A tyrosine on a loop near the C-terminal end of the target, an SCP domain-containing protein, lies against side chains from all three complementarity-determining regions (CDRs) of a nanobody binder. We compare variants of this nanobody, each built on and judged against the best design so far, the incumbent. The structures and all effects on binding are computed estimates, plausible but never measured.

Target sequence: MSRQWARRVLGVVLLASAPAIMGASDFTGRFEQRVLAAHNRERSALGIAPLRWDPALAASARLWAAHLSASGRFEHAPERADEPQGENLWAGTRGYYGLEAMVDGWVREKRYFRPGTFPHNSTTGRVEDVGHYTQLVWRETRRVGCALASGTREDVLVCRYSEAGNYIGERPF

Starting nanobody: QLQLVESGGGLVQAGGSMRLSCAASRNTYNLVVGWHRQAPGKQRELVAKIHRGSTKYADSVKGRFTISRDNTKNTVYLQMNSLKVEDTAVYYCAAQRLYSLLGYWGQGTQVTVSS

Predicted structure:
Amino acid sequence: MSRQWARRVLGVVLLASAPAIMGASDFTGRFEQRVLAAHNRERSALGIAPLRWDPALAASARLWAAHLSASGRFEHAPERADEPQGENLWAGTRGYYGLEAMVDGWVREKRYFRPGTFPHNSTTGRVEDVGHYTQLVWRETRRVGCALASGTREDVLVCRYSEAGNYIGERPF
Amino acid sequence: QLQLVESGGGLVQAGGSMRLSCAASRNTYNLVVGWHRQAPGKQRELVAKIHRGSTKYADSVKGRFTISRDNTKNTVYLQMNSLKVEDTAVYYCAAQRLYSLLGYWGQGTQVTVSS
Repeated sequence: MSRQWARRVLGVVLLASAPAIMGASDFTGRFEQRVLAAHNRERSALGIAPLRWDPALAASARLWAAHLSASGRFEHAPERADEPQGENLWAGTRGYYGLEAMVDGWVREKRYFRPGTFPHNSTTGRVEDVGHYTQLVWRETRRVGCALASGTREDVLVCRYSEAGNYIGERPF
Repeated sequence: QLQLVESGGGLVQAGGSMRLSCAASRNTYNLVVGWHRQAPGKQRELVAKIHRGSTKYADSVKGRFTISRDNTKNTVYLQMNSLKVEDTAVYYCAAQRLYSLLGYWGQGTQVTVSS
């Protein structure tokens, strides 16, 4: 009972902290390059075509990241009426993780990955243990766009993908 | 609990046509719905899928099969033309919410193409 009304206790309100999403073009350029490099390093190792940055996917990711940061919720975006997009989410202690470490959290799921037809790609028997990795390396996915937002307690990274991956009955690669 | 029921399978001569139906217990517009097939001794494979009007086909069926959706009847169809003996399989309907890592499967319907 007491845990319900205190579930996001902020001992000190850090209202002065702006979201980590930056408008500066230099920061945006380094962010984009780093995210692409992290994705494409793994895809290249597998012989899979590199992703290209998509500013519209990044704008969509930015809106959702800002929403998650402001609300304190951690959940996938509602599906839009227009076209399906894949989504990877990451959250962790604010300021504790670099961008490469966040993406590497998805890539490290590789240790449980086995080739085959989705969702039968996990040596653990649970597809949840590989689901970020399978999206990251999904062969038919061509584009990615991401955004990082900082809340009072957490950093949130949202990446969106087109074509979407993780379809049952298909192979990631 | 979403329930999927396939119908329309049976015996057909090579070169013939057949339409499969996947009746859903509720609206599937926001779901990825796919037809899959499993021939004897083979792994189950995707045949066609539809999501909000976007469609995709296996190379082996392009130009011969058409997937479509009637949202007023909560039904997804697979029109199969120019059938070959190699199309003989149990055909399964599957549905999946995007971002969900698990899905729903129908019981399957047998399609047998005789030469």

Numbering runs sequentially along each chain and follows no antibody scheme. The target's tyrosine is Tyr167, and its loop neighbours Ile168 and Glu170 meet the binder's framework as well as its CDRs. Another target loop, from His76 to Gln85, faces CDR2 and CDR3, and CDR3 also reaches a hydrophobic patch at target Phe118 and Val127.

With arginine 52 changed to glycine in CDR2, the complex is predicted to be far tighter than with the starting design. The arginine hydrogen-bonds to the backbone of target Ala81, which glycine only grazes. Binder Leu98 also loses contact with target Glu79 and Pro84, and binder Tyr99 loses its hydrogen bond to target Arg160. Lost contacts do not explain a gain, but glycine's small size or backbone freedom may suit this turn. This variant becomes the incumbent.

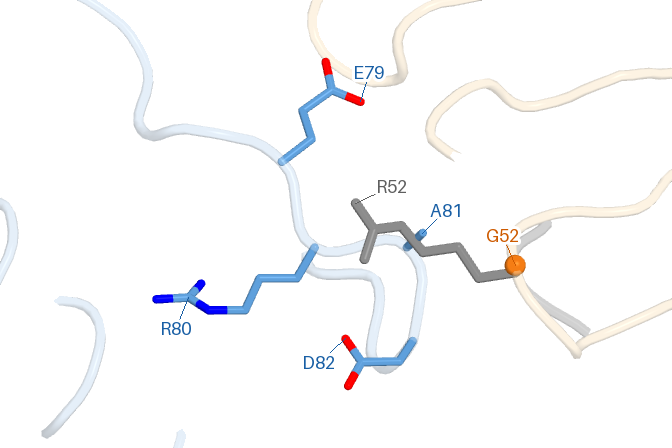
Arginine 52 (old side chain, gray) to glycine (new, orange), with target Glu79, Arg80, Ala81 and Asp82 in blue. Here and below, any dashes link polar atoms that lie close in one sampled model; the description keeps to bonds found in a majority of the models.

The model says that changing leucine 101 to asparagine in CDR3 greatly weakens the interface. Leucine rests against target Trp5, Phe118, Val127 and Glu128. Asparagine stays against Val127 and hydrogen-bonds to target Gln4 and Glu128, but leaves the aromatic rings. Polar bonds are probably poor compensation for uncovering a hydrophobic patch, and leucine stays.

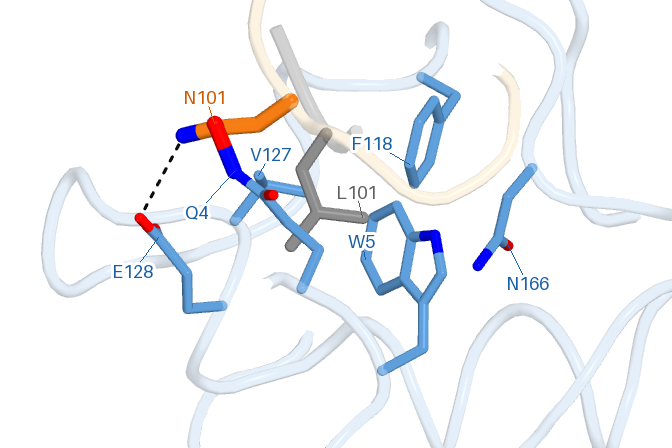
Leucine 101 to asparagine, with target Gln4, Trp5, Phe118, Val127 and Glu128.

Binding with histidine 51 changed to arginine in CDR2 is expected to worsen sharply. Histidine lies against target Ala81 and Pro84. Arginine keeps Pro84, forms a salt bridge with target Glu79 and hydrogen-bonds to the backbone of target Arg80. These attractive contacts do not account for the result, though a compact ring may fit here at less cost than a long, charged chain. The incumbent stands.

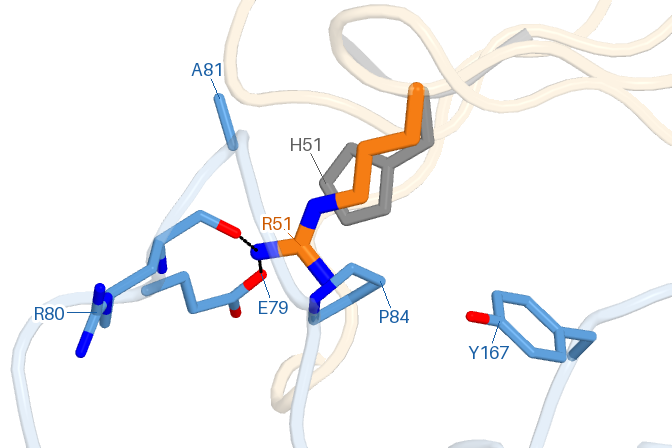
Histidine 51 to arginine, with target Glu79, Arg80, Ala81 and Pro84.

When histidine 51 to arginine is paired with serine 100 to aspartate in CDR3, the modelled complex is about as tight as the incumbent's. Arginine again reaches target Arg80 and Pro84, now without the salt bridge, while aspartate only brushes target Ile168. Compared with arginine alone, the aspartate recovers the loss, perhaps indirectly, since binder Leu98 gains contact with target Glu79, Pro84 and Gln85. Neither change is kept.

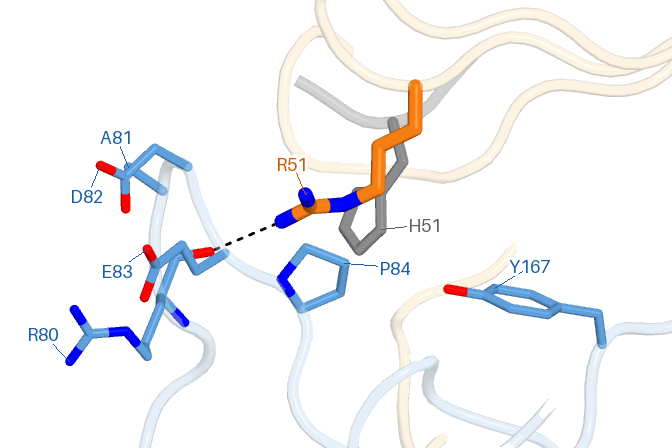
Histidine 51 to arginine in the paired variant, with target Arg80, Ala81 and Pro84.

Changing arginine 97 to glutamate and leucine 101 to tryptophan, both in CDR3, strengthens the computed interface. Position 97 hardly meets target Glu79 in either form. Tryptophan keeps target Phe118, Val127 and Glu128, gives up Trp5 and adds Gly131 and Asn166, while binder Gln96 settles against target Tyr167. The broad ring may cover the patch well, but we cannot divide the credit between simultaneous changes. Both pass into the incumbent.

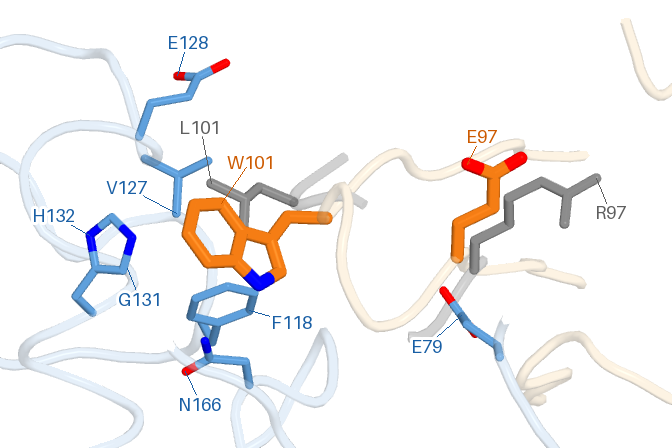
Leucine 101 to tryptophan and arginine 97 to glutamate, with target Glu79, Phe118, Val127, Gly131 and Asn166.

With tyrosine 29 to leucine in CDR1 and histidine 51 to tryptophan in CDR2, predicted binding worsens. Both original rings lean on target Ala81. Leucine scarcely reaches it, and tryptophan retains only target Pro84. Poorer packing around Ala81 is a plausible cause, although either change could be responsible, and both are dropped.

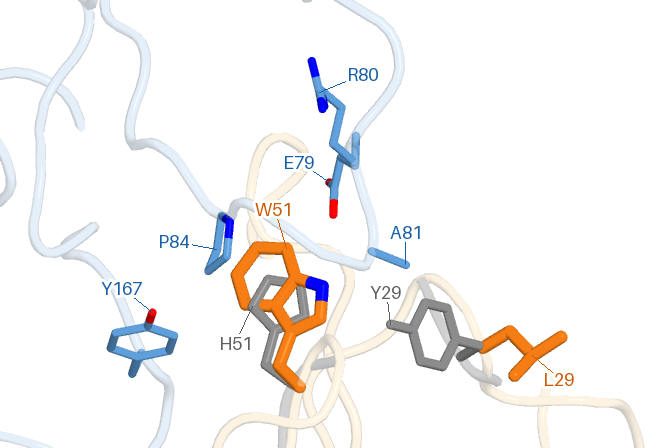
Histidine 51 to tryptophan and tyrosine 29 to leucine, with target Arg80, Ala81 and Pro84.

A binder bearing valine 32 to tryptophan in CDR1 is predicted to form a much looser complex. Valine sits against target Tyr167. Tryptophan touches both Tyr167 and target Pro84, but the salt bridge from binder Lys56 to target Glu170 disappears. The extra bulk may push neighbouring parts of the interface out of register, and valine remains.

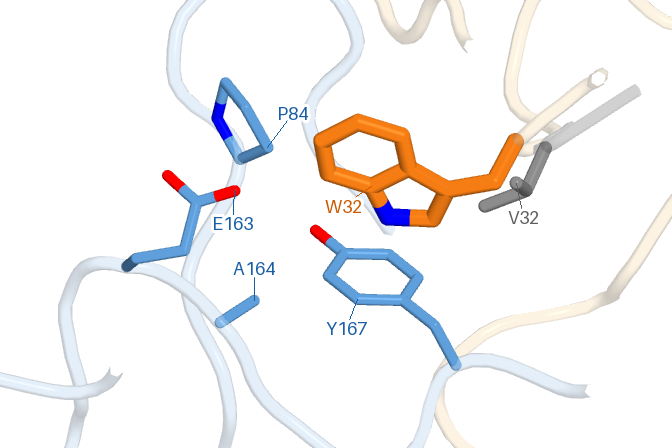
Valine 32 to tryptophan, with target Pro84, Glu163, Ala164 and Tyr167.

According to the model, changing tryptophan 101 to isoleucine leaves the interface about as strong as before. Isoleucine keeps target Phe118 and Val127 while letting go of Glu128, Gly131 and Asn166. This suggests that covering the hydrophobic pair matters more than tryptophan's wider reach. The incumbent keeps its tryptophan.

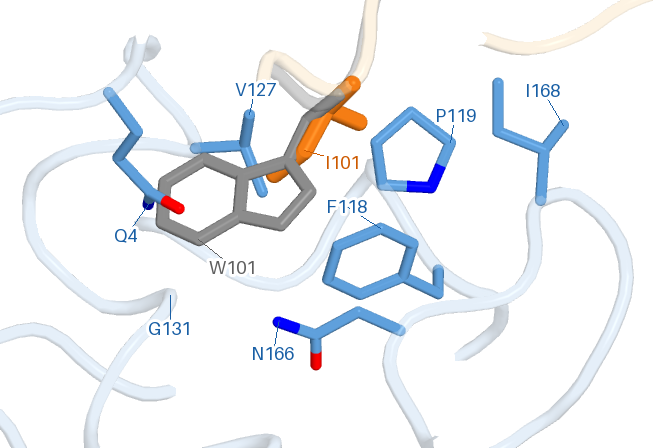
Tryptophan 101 to isoleucine, with target Phe118, Val127, Gly131 and Asn166.

Binding with glutamate 97 changed to glutamine is expected to hold. Either side chain merely skims target Glu79, so a negative charge here seems unnecessary. Binder Gln96 and Tyr99 lose their packing against target Tyr167 and Ala77, respectively, at no evident cost. Glutamate stays.

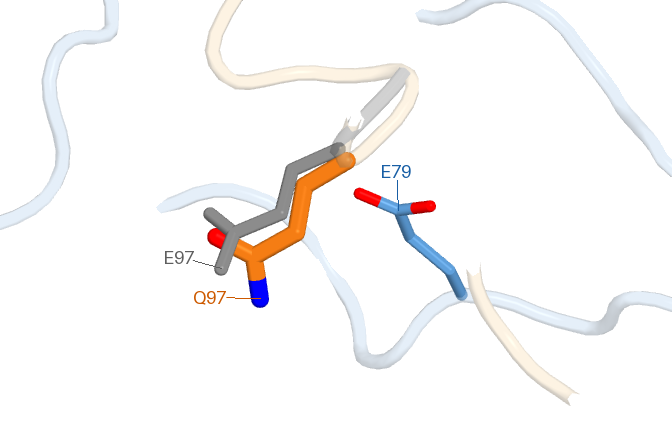
Glutamate 97 to glutamine, beside target Glu79.

With asparagine 30 to glycine in CDR1 and glutamine 96 to leucine in CDR3, the complex is predicted to be far looser. The asparagine only brushes target Glu79 and Ala81, whereas the glutamine hydrogen-bonds to the backbone of target Asn166 and Ile168 and lies against Tyr167 and Ile168. The model cannot place this variant reliably, so its new contacts are unknown. Losing the glutamine's bonds is a reasonable suspect, but this pair does not isolate it. Neither change is adopted.

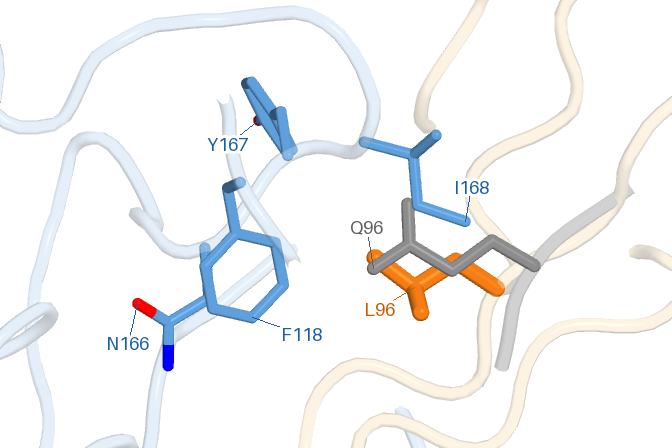
Glutamine 96 to leucine in the paired variant, with target Phe118, Asn166, Tyr167 and Ile168.

Changing serine 100 to phenylalanine leaves the modelled strength of the interface intact. Serine makes only glancing contact with target Glu79, and phenylalanine finds no consistent partner, although binder Leu98 gains contact with target Ala164. A hydrophobic ring presumably offers little without a surface to cover. Serine is retained.

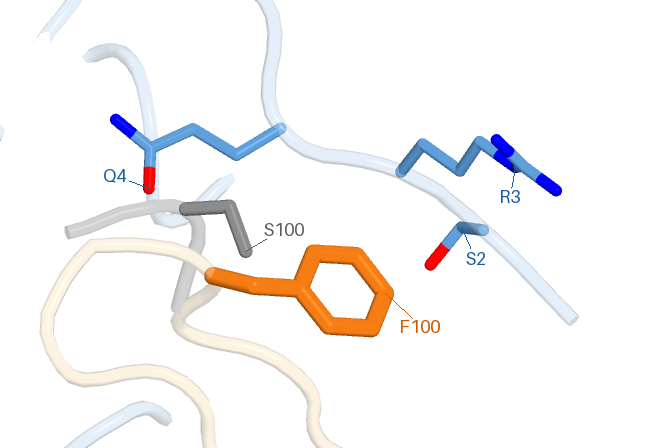
Serine 100 to phenylalanine, with target Ser2, Arg3 and Gln4.

With glycine 52 changed to asparagine, computed binding worsens. Where glycine hardly touches target Ala81, asparagine presses against it and hydrogen-bonds to the backbone of target Arg80 and Ala81. Arginine and asparagine thus both bond to this loop, and both trail glycine. We may infer that accommodating a side chain here costs more than its bonds return. Glycine stays.

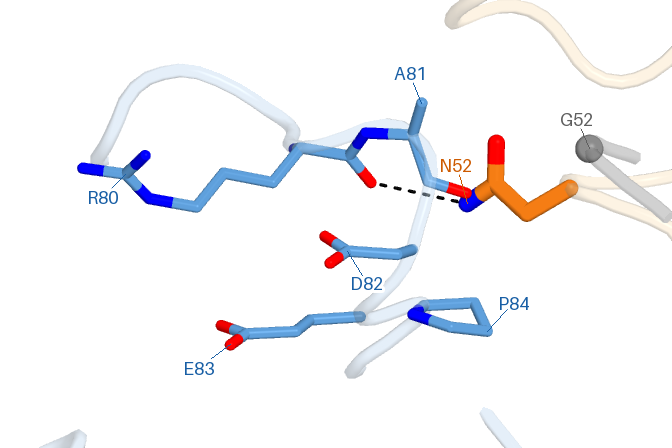
Glycine 52 to asparagine, with the target loop from Arg80 to Pro84.

The complex bearing glutamine 96 to arginine is expected to be much looser than the incumbent's. No trustworthy arrangement emerges for it, so we can reason only from the old contacts. Glutamine's amide can both donate and accept hydrogen bonds at the backbone of target Asn166 and Ile168. Arginine's side chain is longer and only donates, so it probably cannot reproduce that fit. The change is discarded.

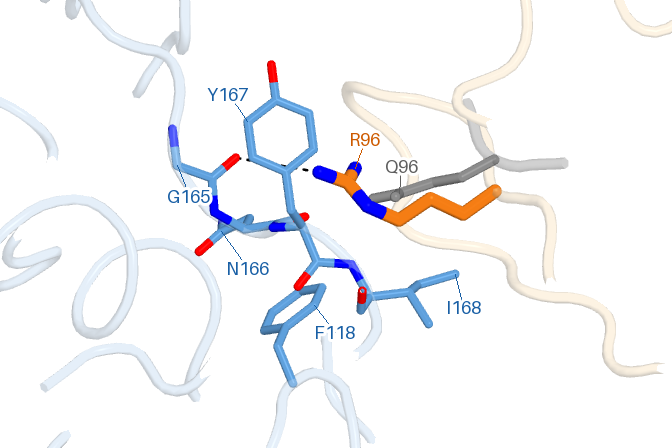
Glutamine 96 to arginine, with target Phe118 and Gly165 through Ile168.

The model says that tyrosine 99 to lysine in CDR3 strengthens the interface. Both residues lie against target His76, Ala77 and Glu87 and bond through their own backbone to target Glu79. Lysine trades a hydrogen bond to the backbone of target Gln85 for one to that of Glu83, and binder Leu31 and Glu97 close in on target Glu79. The acidic surroundings may favor a positive charge. That explanation is tentative, because lysine also approaches the positive target Arg160, and binder Glu97 meets a like charge too. This variant becomes the incumbent.

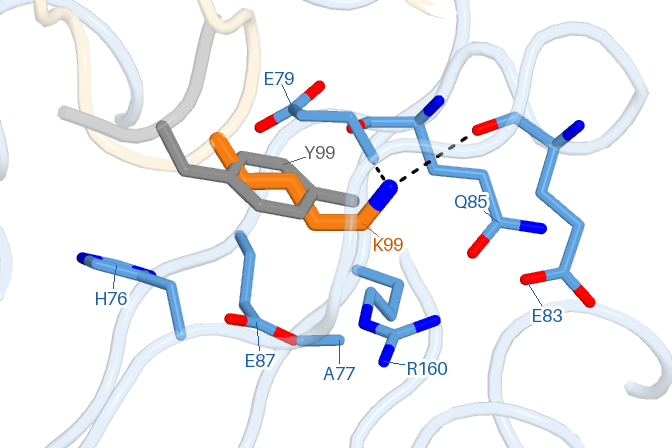
Tyrosine 99 to lysine, with target His76, Glu79, Glu83, Glu87 and Arg160.

Binding with glutamine 96 to leucine alone is predicted to worsen greatly. Leucine preserves the packing against target Tyr167 and Ile168 but cannot make the hydrogen bonds to the backbone of Asn166 and Ile168. Because the packing survives and nothing else is changed, those bonds are the likely source of glutamine's value. Glutamine is kept.

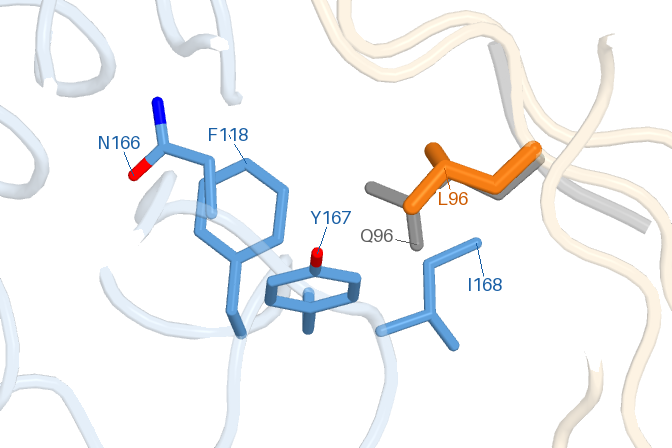
Glutamine 96 to leucine alone, with target Phe118, Asn166, Tyr167 and Ile168.

The best design overall carries arginine 52 to glycine, arginine 97 to glutamate, tyrosine 99 to lysine and leucine 101 to tryptophan. Its interface is modelled with confidence, and its predicted binding is far better than that of the starting nanobody.

Final sequence: QLQLVESGGGLVQAGGSMRLSCAASRNTYNLVVGWHRQAPGKQRELVAKIHGGSTKYADSVKGRFTISRDNTKNTVYLQMNSLKVEDTAVYYCAAQELKSWLGYWGQGTQVTVSS

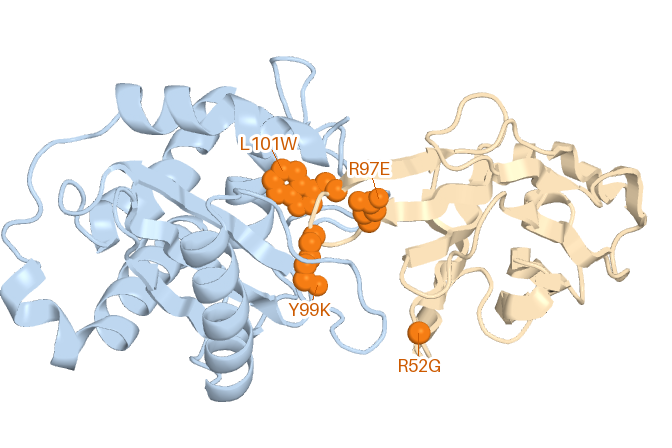
The whole final complex, with the target pale blue, the binder pale orange and the side chains that differ from the start as orange spheres.

Along the target's Tyr167 loop, the predictions favor a binder with glutamine at 96 to bond to the backbone and a small hydrophobic residue, valine, at 32 against the ring. Binder Leu98 and Trp105 add packing there, while binder Lys49 and Lys56 form salt bridges with target Glu170, although none of these is varied. At target Phe118 and Val127, the predictions favor a hydrophobic residue at binder position 101, with isoleucine serving about as well as tryptophan.

Against the target loop from His76 to Gln85, they favor histidine at binder position 51, glycine at 52 and lysine over tyrosine at 99, while 97 and 100 appear tolerant. The choices to avoid are leucine or arginine at 96, tryptophan at 32, asparagine at 101, arginine or asparagine at 52, and arginine at 51 on its own. Several of these add hydrogen bonds or a salt bridge and still weaken predicted binding, so a new polar contact alone is no reason to prefer a side chain here.